Antibody side chains at an acidic surface of KhpA

The site on the RNA-binding protein KhpA posed a problem of mixed chemistry. It presented acidic side chains and exposed backbone, which need hydrogen-bond partners when they give up water, alongside nonpolar patches that need close packing. An antibody Fv had to accommodate both. The structures described here, and every gain, loss or neutral effect, were computational estimates rather than measurements.

The target sequence was: MKSLVEHIAKALVDEPDEVLVTEQQEGDTLSITLYVHPSDVGKVIGKQGRTAKAMRSLVYAAAVPEHKRVRLDIVD

The starting Fv, numbered sequentially along each chain, was: VH: QVQLVQSGAEVKKPGSSVKVSCKASGYTFIDSDISWVRQAPGQGLEYLGYILLRSGSTNYNDKFKGRVTITADKSTSTAYMELSSLRSEDTAVYYCARKDRTSPEGPFDVWGQGTMVTVSS VL: DVVMTQSPLSLPVTLGQPASISCRSSQSLEYDFYPIQLYWFQQRPGQSPRRLIYKVSNRASGVPDRFSGSGSGTDFTLKISRVEAEDVGVYYCMQYLFGRVTFGQGTKLEIK

Predicted structure:
């Protein structure tokens, strides 16, 4: 999951060297934390959260056999 | 174990500069950010700025823009804060603190021991 | 920048009694997909600050369960269910919104 989110985020941002992704299992939830440069936060969330929602959906689809829920948090 | 160890206390004259070091150990240095916070005697915490260690990008509190410079040496896992044009009101304990970018918990999970900087004639 | 306002600034408390510290931000800290970046720190006399609570309500490792955090929007609270002698010190709230840090003024907790 880290490399999928990392690849997408690096394509969206102006500061790709500041992109870092971590993941953690919290019960039956896969928690993904996406770090970006502060000026890129809006680019990865997208208008009305559409880009972040799409990323979460892709992660969920890839993780379905192992996880019931996905949490995506974007931080700077 | 994760540690931030700072350089020793300094006594400075007004108009001079000070450079405080913060050496990290027990983790991968570039997977973190280093921030600097000061505390004048009997006062609260005041944020100075940070450095993002992967890119070297910095951000400074506007109050200190022009006087503060934050740098890092990746080869020694050491961050530095330099404050120039010192005044007596810059007398404070200066702390470094990290944000671990491998954890979802957020900033300032580890603090240095503090460095007292005294500015006096 | 976001201003963080703590209340009270001085908090004398009897051992074994509860304590509550309020922190208010000048703007909402809530954004979709962006966790509320509200943190609490304890500074015991003569020591470096120590993180107590991260992201509003999560206790940091080694923090006793008598400490709890809550809140949303602009209003946040740190509670100590039963104050002990080692709880003496200054408590700071902090916001970390879009990479910019501001601290509250601090609340000095003392045993009366």

Initially, the second and third heavy-chain binding loops met target Glu18, Tyr35, His37 and Asp76. The first and third light-chain loops covered target Asp73 through Asp76 and neighboring helices. Each design was made from the running best, beginning with this Fv.

With heavy-chain p.Arg101Ile + light-chain p.Phe33Lys, predicted binding deteriorated. The arginine had hydrogen-bonded to the backbone of target Glu18, while the phenylalanine had rested against target Gly49, Ala52, Lys53 and Arg56 and paired its backbone with Ile74. The variant could not be placed reliably. Isoleucine has no side-chain donor, and lysine might be repelled by the basic patch, so either could have been responsible.

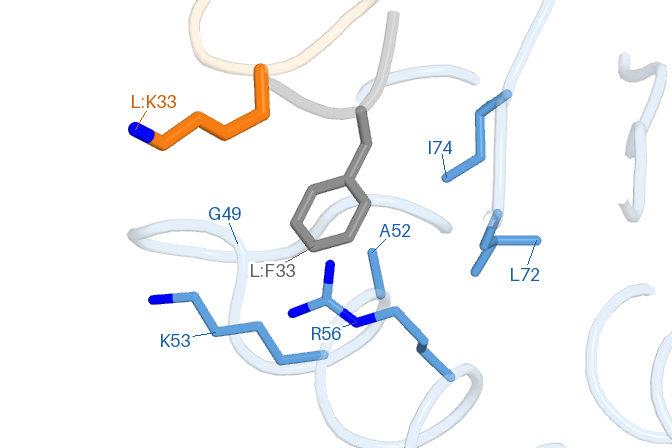
Light-chain p.Phe33Lys is overlaid on the earlier pose near target Ala52, Lys53 and Arg56, with the old side chain gray, the new orange and target residues blue. Dashes in these pictures mark polar contacts in a single prediction; the text counts only contacts that most of the models share.

Calculations indicated that heavy-chain p.Arg101Met + light-chain p.Pro35His disfavored complex formation. Methionine kept a long side chain but lacked arginine's charge and donors, and histidine replaced a rigid ring that had lain against target Asp73 and Val75. No dependable arrangement emerged to show the new contacts.

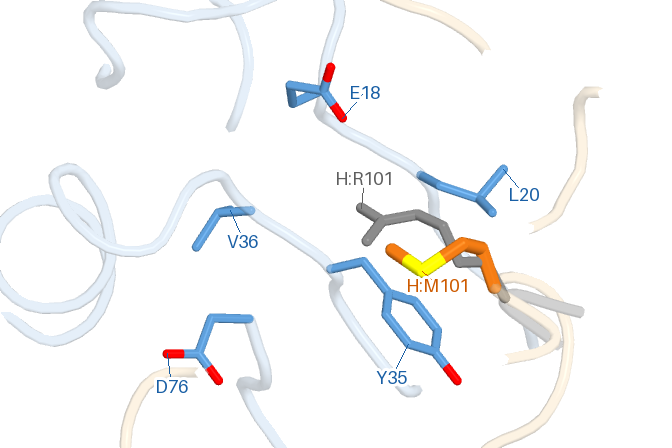
Heavy-chain p.Arg101Met is overlaid on the earlier pose near target Glu18, Tyr35 and Asp76.

The effect of heavy-chain p.Asp31Asn + light-chain p.Val101Ala was to boost predicted binding. Neither position made a lasting contact with the target before or after replacement, so the contacts did not explain the gain. This design became the running best.

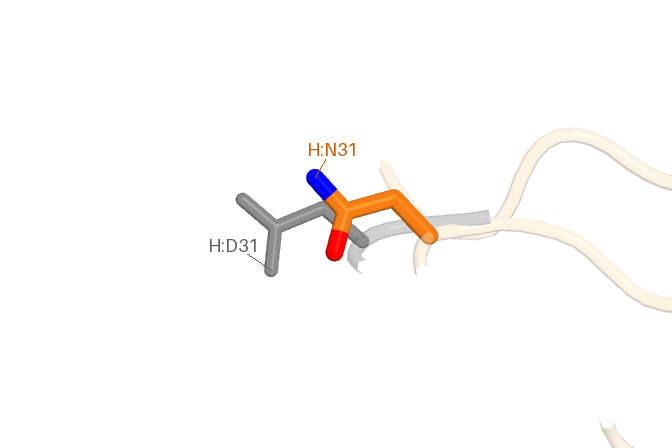
Heavy-chain p.Asp31Asn is shown with no target residue close enough to draw.

The light-chain p.Phe33Asp + p.Tyr96Asn design looked, in the model, like a far worse binder than the running best. It had no trustworthy docked position. The tyrosine had only grazed target Asp76, whereas the phenylalanine had packed extensively, by now reaching target Leu72 too. Exchanging that ring for a small carboxylate was the likelier cause, despite the basic target residues nearby.

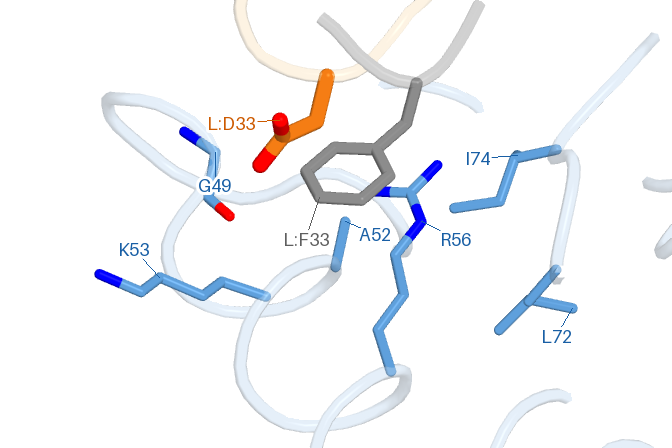
Light-chain p.Phe33Asp is shown with target Ala52, Lys53, Arg56 and Leu72.

For heavy-chain p.Ser103Asn + p.Pro104Asn + light-chain p.Tyr96Asp, computed affinity was roughly maintained. Heavy-chain residue 103 kept its backbone hydrogen bond to target Tyr35, and residue 104, previously just brushing the target, gained a hydrogen bond to target Asp73. The new aspartate, however, put negative charge beside target Asp76. These effects may have cancelled, and the replacements were not retained.

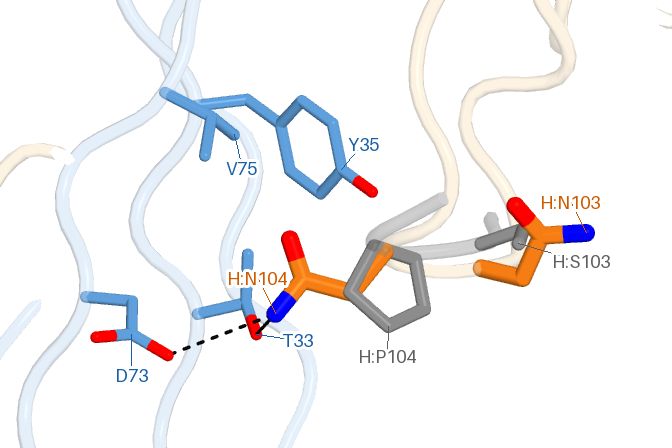
Heavy-chain p.Ser103Asn + p.Pro104Asn is shown with target Thr33, Tyr35 and Asp73.

The prediction for heavy-chain p.Arg101Tyr + light-chain p.Gly99Met was a large loss. Tyrosine lay against target Leu20 and Tyr35 but lacked arginine's bond to the Glu18 backbone. Methionine touched target Pro38 and Asp76 but lost glycine's backbone bond to Asp76. Added packing apparently did not repay the missing hydrogen bonds.

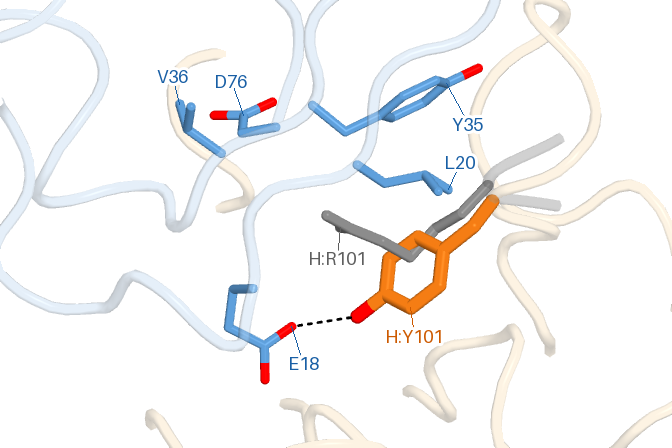
Heavy-chain p.Arg101Tyr is shown with target Glu18, Leu20 and Tyr35.

With heavy-chain p.Ser103Asp + light-chain p.Tyr96Ser, predicted binding improved. The contacts offered no clear reason. The aspartate lost the backbone bond to target Tyr35, the new serine only skimmed target Asp76 as tyrosine had, and light-chain Tyr34 and Pro35 lost their packing against target Val75. Both replacements were carried forward.

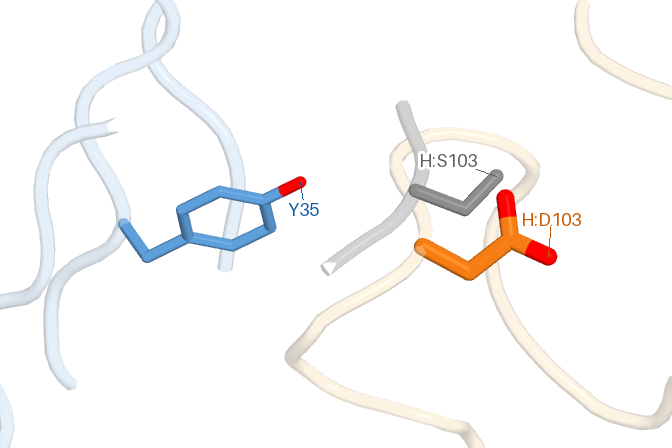
Heavy-chain p.Ser103Asp is shown beside target Tyr35.

Calculations indicated that heavy-chain p.Asp103Asn + p.Pro104Gly was about neutral toward complex formation. Asparagine, like aspartate, scarcely met target Tyr35. Glycine, which has the amide hydrogen that proline lacks, formed a backbone bond to that tyrosine, and heavy-chain Tyr50 gained packing against target Pro38. These additions brought no evident advantage, and the running best stood.

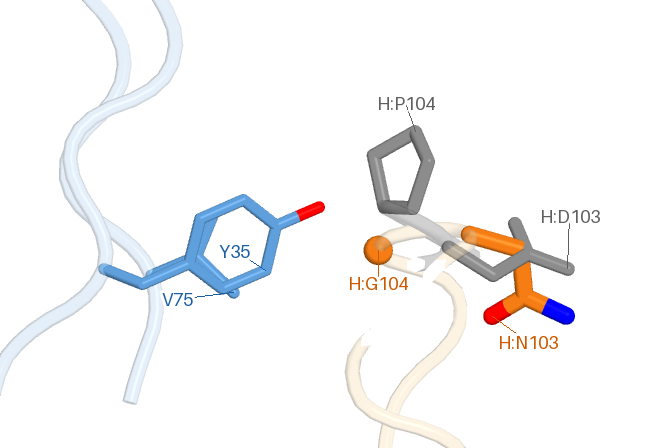
Heavy-chain p.Asp103Asn + p.Pro104Gly is shown with target Tyr35 and Val75.

The effect of heavy-chain p.Leu52Glu + light-chain p.Asp32Leu was to reduce predicted binding sharply. The original leucine had leaned on target His37, while the aspartate had lightly touched target Ile45 and Gln48. The new geometry was uncertain, but a carboxylate near target Glu18 could have introduced repulsion while removing nonpolar contact.

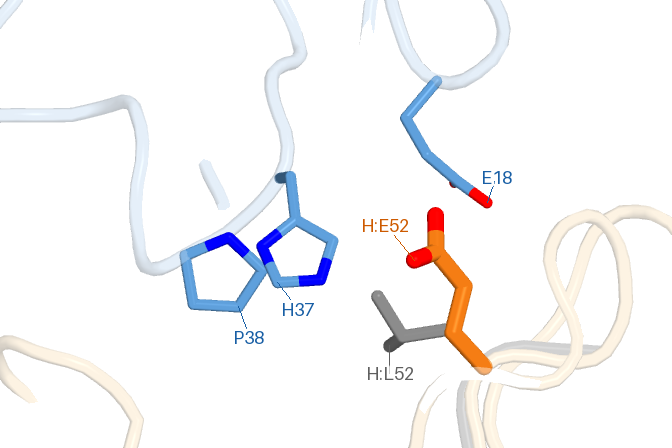
Heavy-chain p.Leu52Glu is overlaid on the earlier pose near target Glu18, His37 and Pro38.

The heavy-chain p.Tyr50Leu + light-chain p.Pro35Ile design looked like a much poorer binder in the model. Leucine lost tyrosine's slight contact with target Pro38. Isoleucine kept proline's packing against target Asp73, added Val75 and paired its backbone with Ile74. The contacts thus explained little, although the aromatic ring or the proline might have supported loop shape.

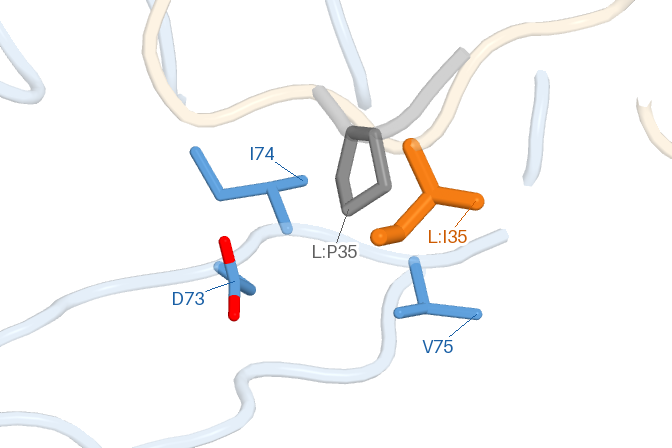
Light-chain p.Pro35Ile is shown with target Asp73, Ile74 and Val75.

For heavy-chain p.Leu52His + p.Thr102Gly + light-chain p.Asp32Arg, computed affinity decreased greatly. Only the leucine had made substantial contact, with target His37, and the variant could not be positioned with confidence. A polar ring may have fitted poorly there, but greater flexibility from glycine or the light-chain charge reversal could also have contributed.

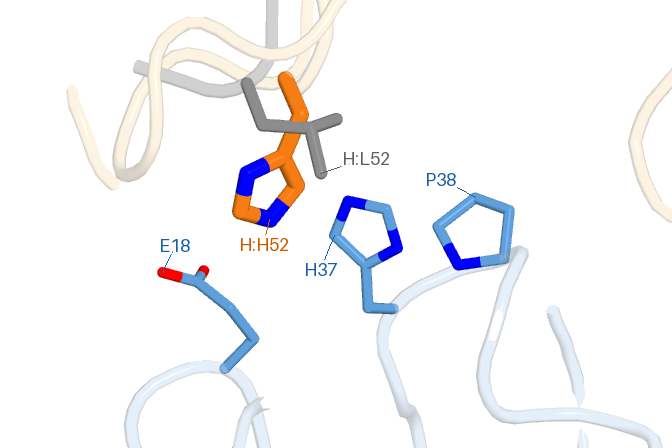
Heavy-chain p.Leu52His is shown with target Glu18, His37 and Pro38.

The prediction for heavy-chain p.Lys99Arg + light-chain p.Pro35Lys + p.Gly99Ile was a large loss. Arginine kept the original lysine's hydrogen bond to the backbone of target Asp76 but lost its salt bridge. The new lysine still lay against target Asp73 but brought positive charge near target Arg71. Isoleucine preserved the backbone bond to target Asp76 and added packing, so the electrostatic changes were the more apparent liabilities.

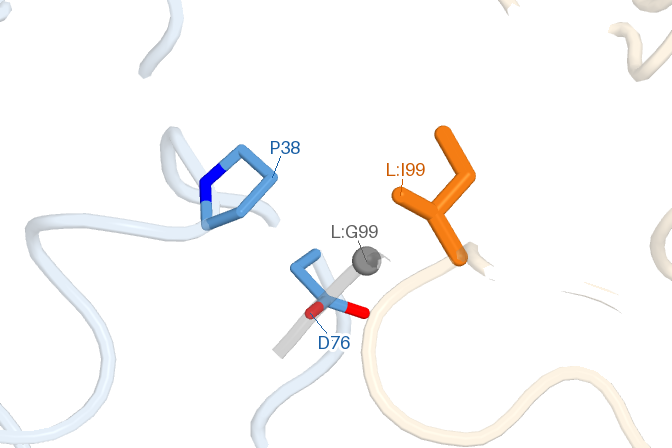
Light-chain p.Gly99Ile is shown with target Pro38 and Asp76.

With heavy-chain p.Pro107Ala + light-chain p.Asp32Pro + p.Ala101Val, predicted binding improved. The new proline only brushed target Ile45, Gln48 and Gly49, and the other two positions made no persistent contact. Elsewhere, heavy-chain Arg101 regained packing against target Tyr35, and heavy-chain Asp103 formed a backbone bond to it, suggesting an indirect effect on loop conformation. This design, which restored the starting valine, became the running best.

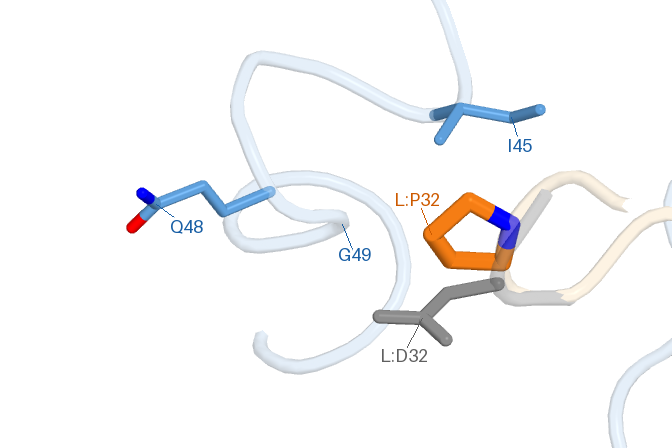
Light-chain p.Asp32Pro is shown with target Ile45, Gln48 and Gly49.

Calculations indicated that heavy-chain p.Leu52Thr + p.Arg101Val + light-chain p.Gln37Val strongly disfavored complex formation. Threonine hydrogen-bonded to target Glu18 but left His37. Heavy-chain Val101 touched target Leu20 and bonded through its backbone to Tyr35, but lacked arginine's bonds to the Glu18 and Asp76 backbones. Glutamine's faint contact with target Val75 also vanished. Heavy-chain Asp103 and light-chain Phe33 and Pro35 lost contacts too, suggesting a disturbance across the interface.

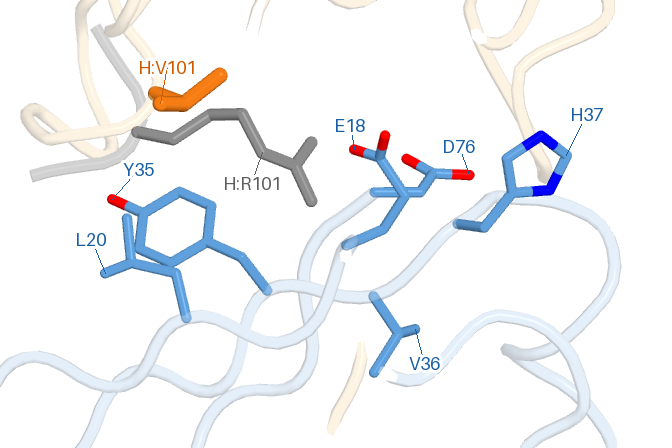
Heavy-chain p.Arg101Val is shown with target Glu18, Leu20, Tyr35 and Asp76.

The effect of heavy-chain p.Ser55His + light-chain p.Pro32Gln was to reduce predicted binding greatly. Serine had hydrogen-bonded to target Glu18 through both backbone and side chain. Histidine merely lay against it, and heavy-chain Arg101 lost its bond to the same residue. Glutamine remained peripheral, like proline. Disruption around target Glu18 was a plausible cause, although lost proline rigidity could not be excluded.

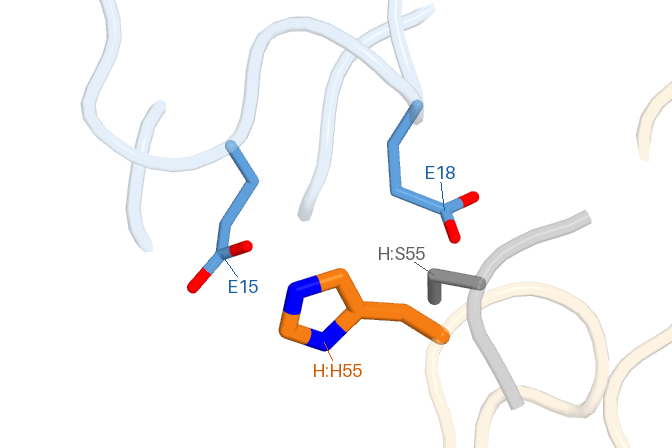
Heavy-chain p.Ser55His is shown with target Glu15 and Glu18.

The best design overall carried heavy-chain p.Asp31Asn + p.Ser103Asp + p.Pro107Ala and light-chain p.Asp32Pro + p.Tyr96Ser. It was predicted to bind far better than the starting Fv, with moderate confidence in the modelled interface.

Its sequence was: VH: QVQLVQSGAEVKKPGSSVKVSCKASGYTFINSDISWVRQAPGQGLEYLGYILLRSGSTNYNDKFKGRVTITADKSTSTAYMELSSLRSEDTAVYYCARKDRTDPEGAFDVWGQGTMVTVSS VL: DVVMTQSPLSLPVTLGQPASISCRSSQSLEYPFYPIQLYWFQQRPGQSPRRLIYKVSNRASGVPDRFSGSGSGTDFTLKISRVEAEDVGVYYCMQSLFGRVTFGQGTKLEIK

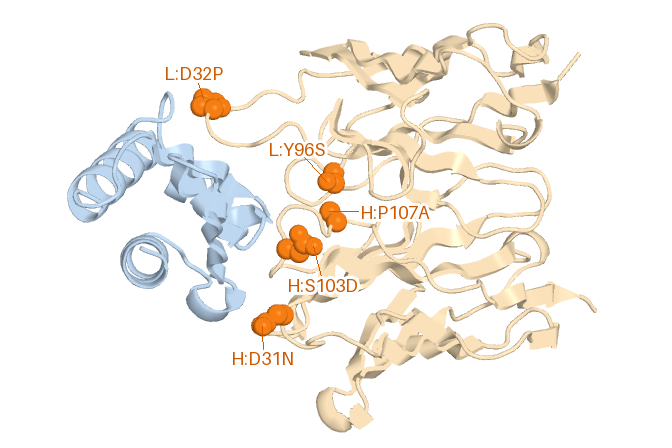
The whole complex shows the target in pale blue, the Fv in pale orange and side chains differing from the start as orange spheres.

The predictions favored hydrogen-bond donors around target Glu18 and Asp76. In the heavy chain, these were the small hydroxyl of Ser55 and the long cationic side chains of Lys99 and Arg101. Light-chain Tyr34 and the backbones of light-chain Phe98 and Gly99 also bonded to target Asp76. The favored packing came from aliphatic heavy-chain Leu52 against target His37, aromatic light-chain Phe33 against the target helix bearing Ala52, and compact light-chain Pro35 against target Asp73 and Val75.

Because replacements always came in groups, these individual preferences remained inferences. Taken together, the predictions argued against charging the packing positions, removing heavy-chain Arg101 or trading hydrogen bonds for bulk. They favored preserving that core and varying the positions around it, where smaller or conformationally different residues accompanied the gains.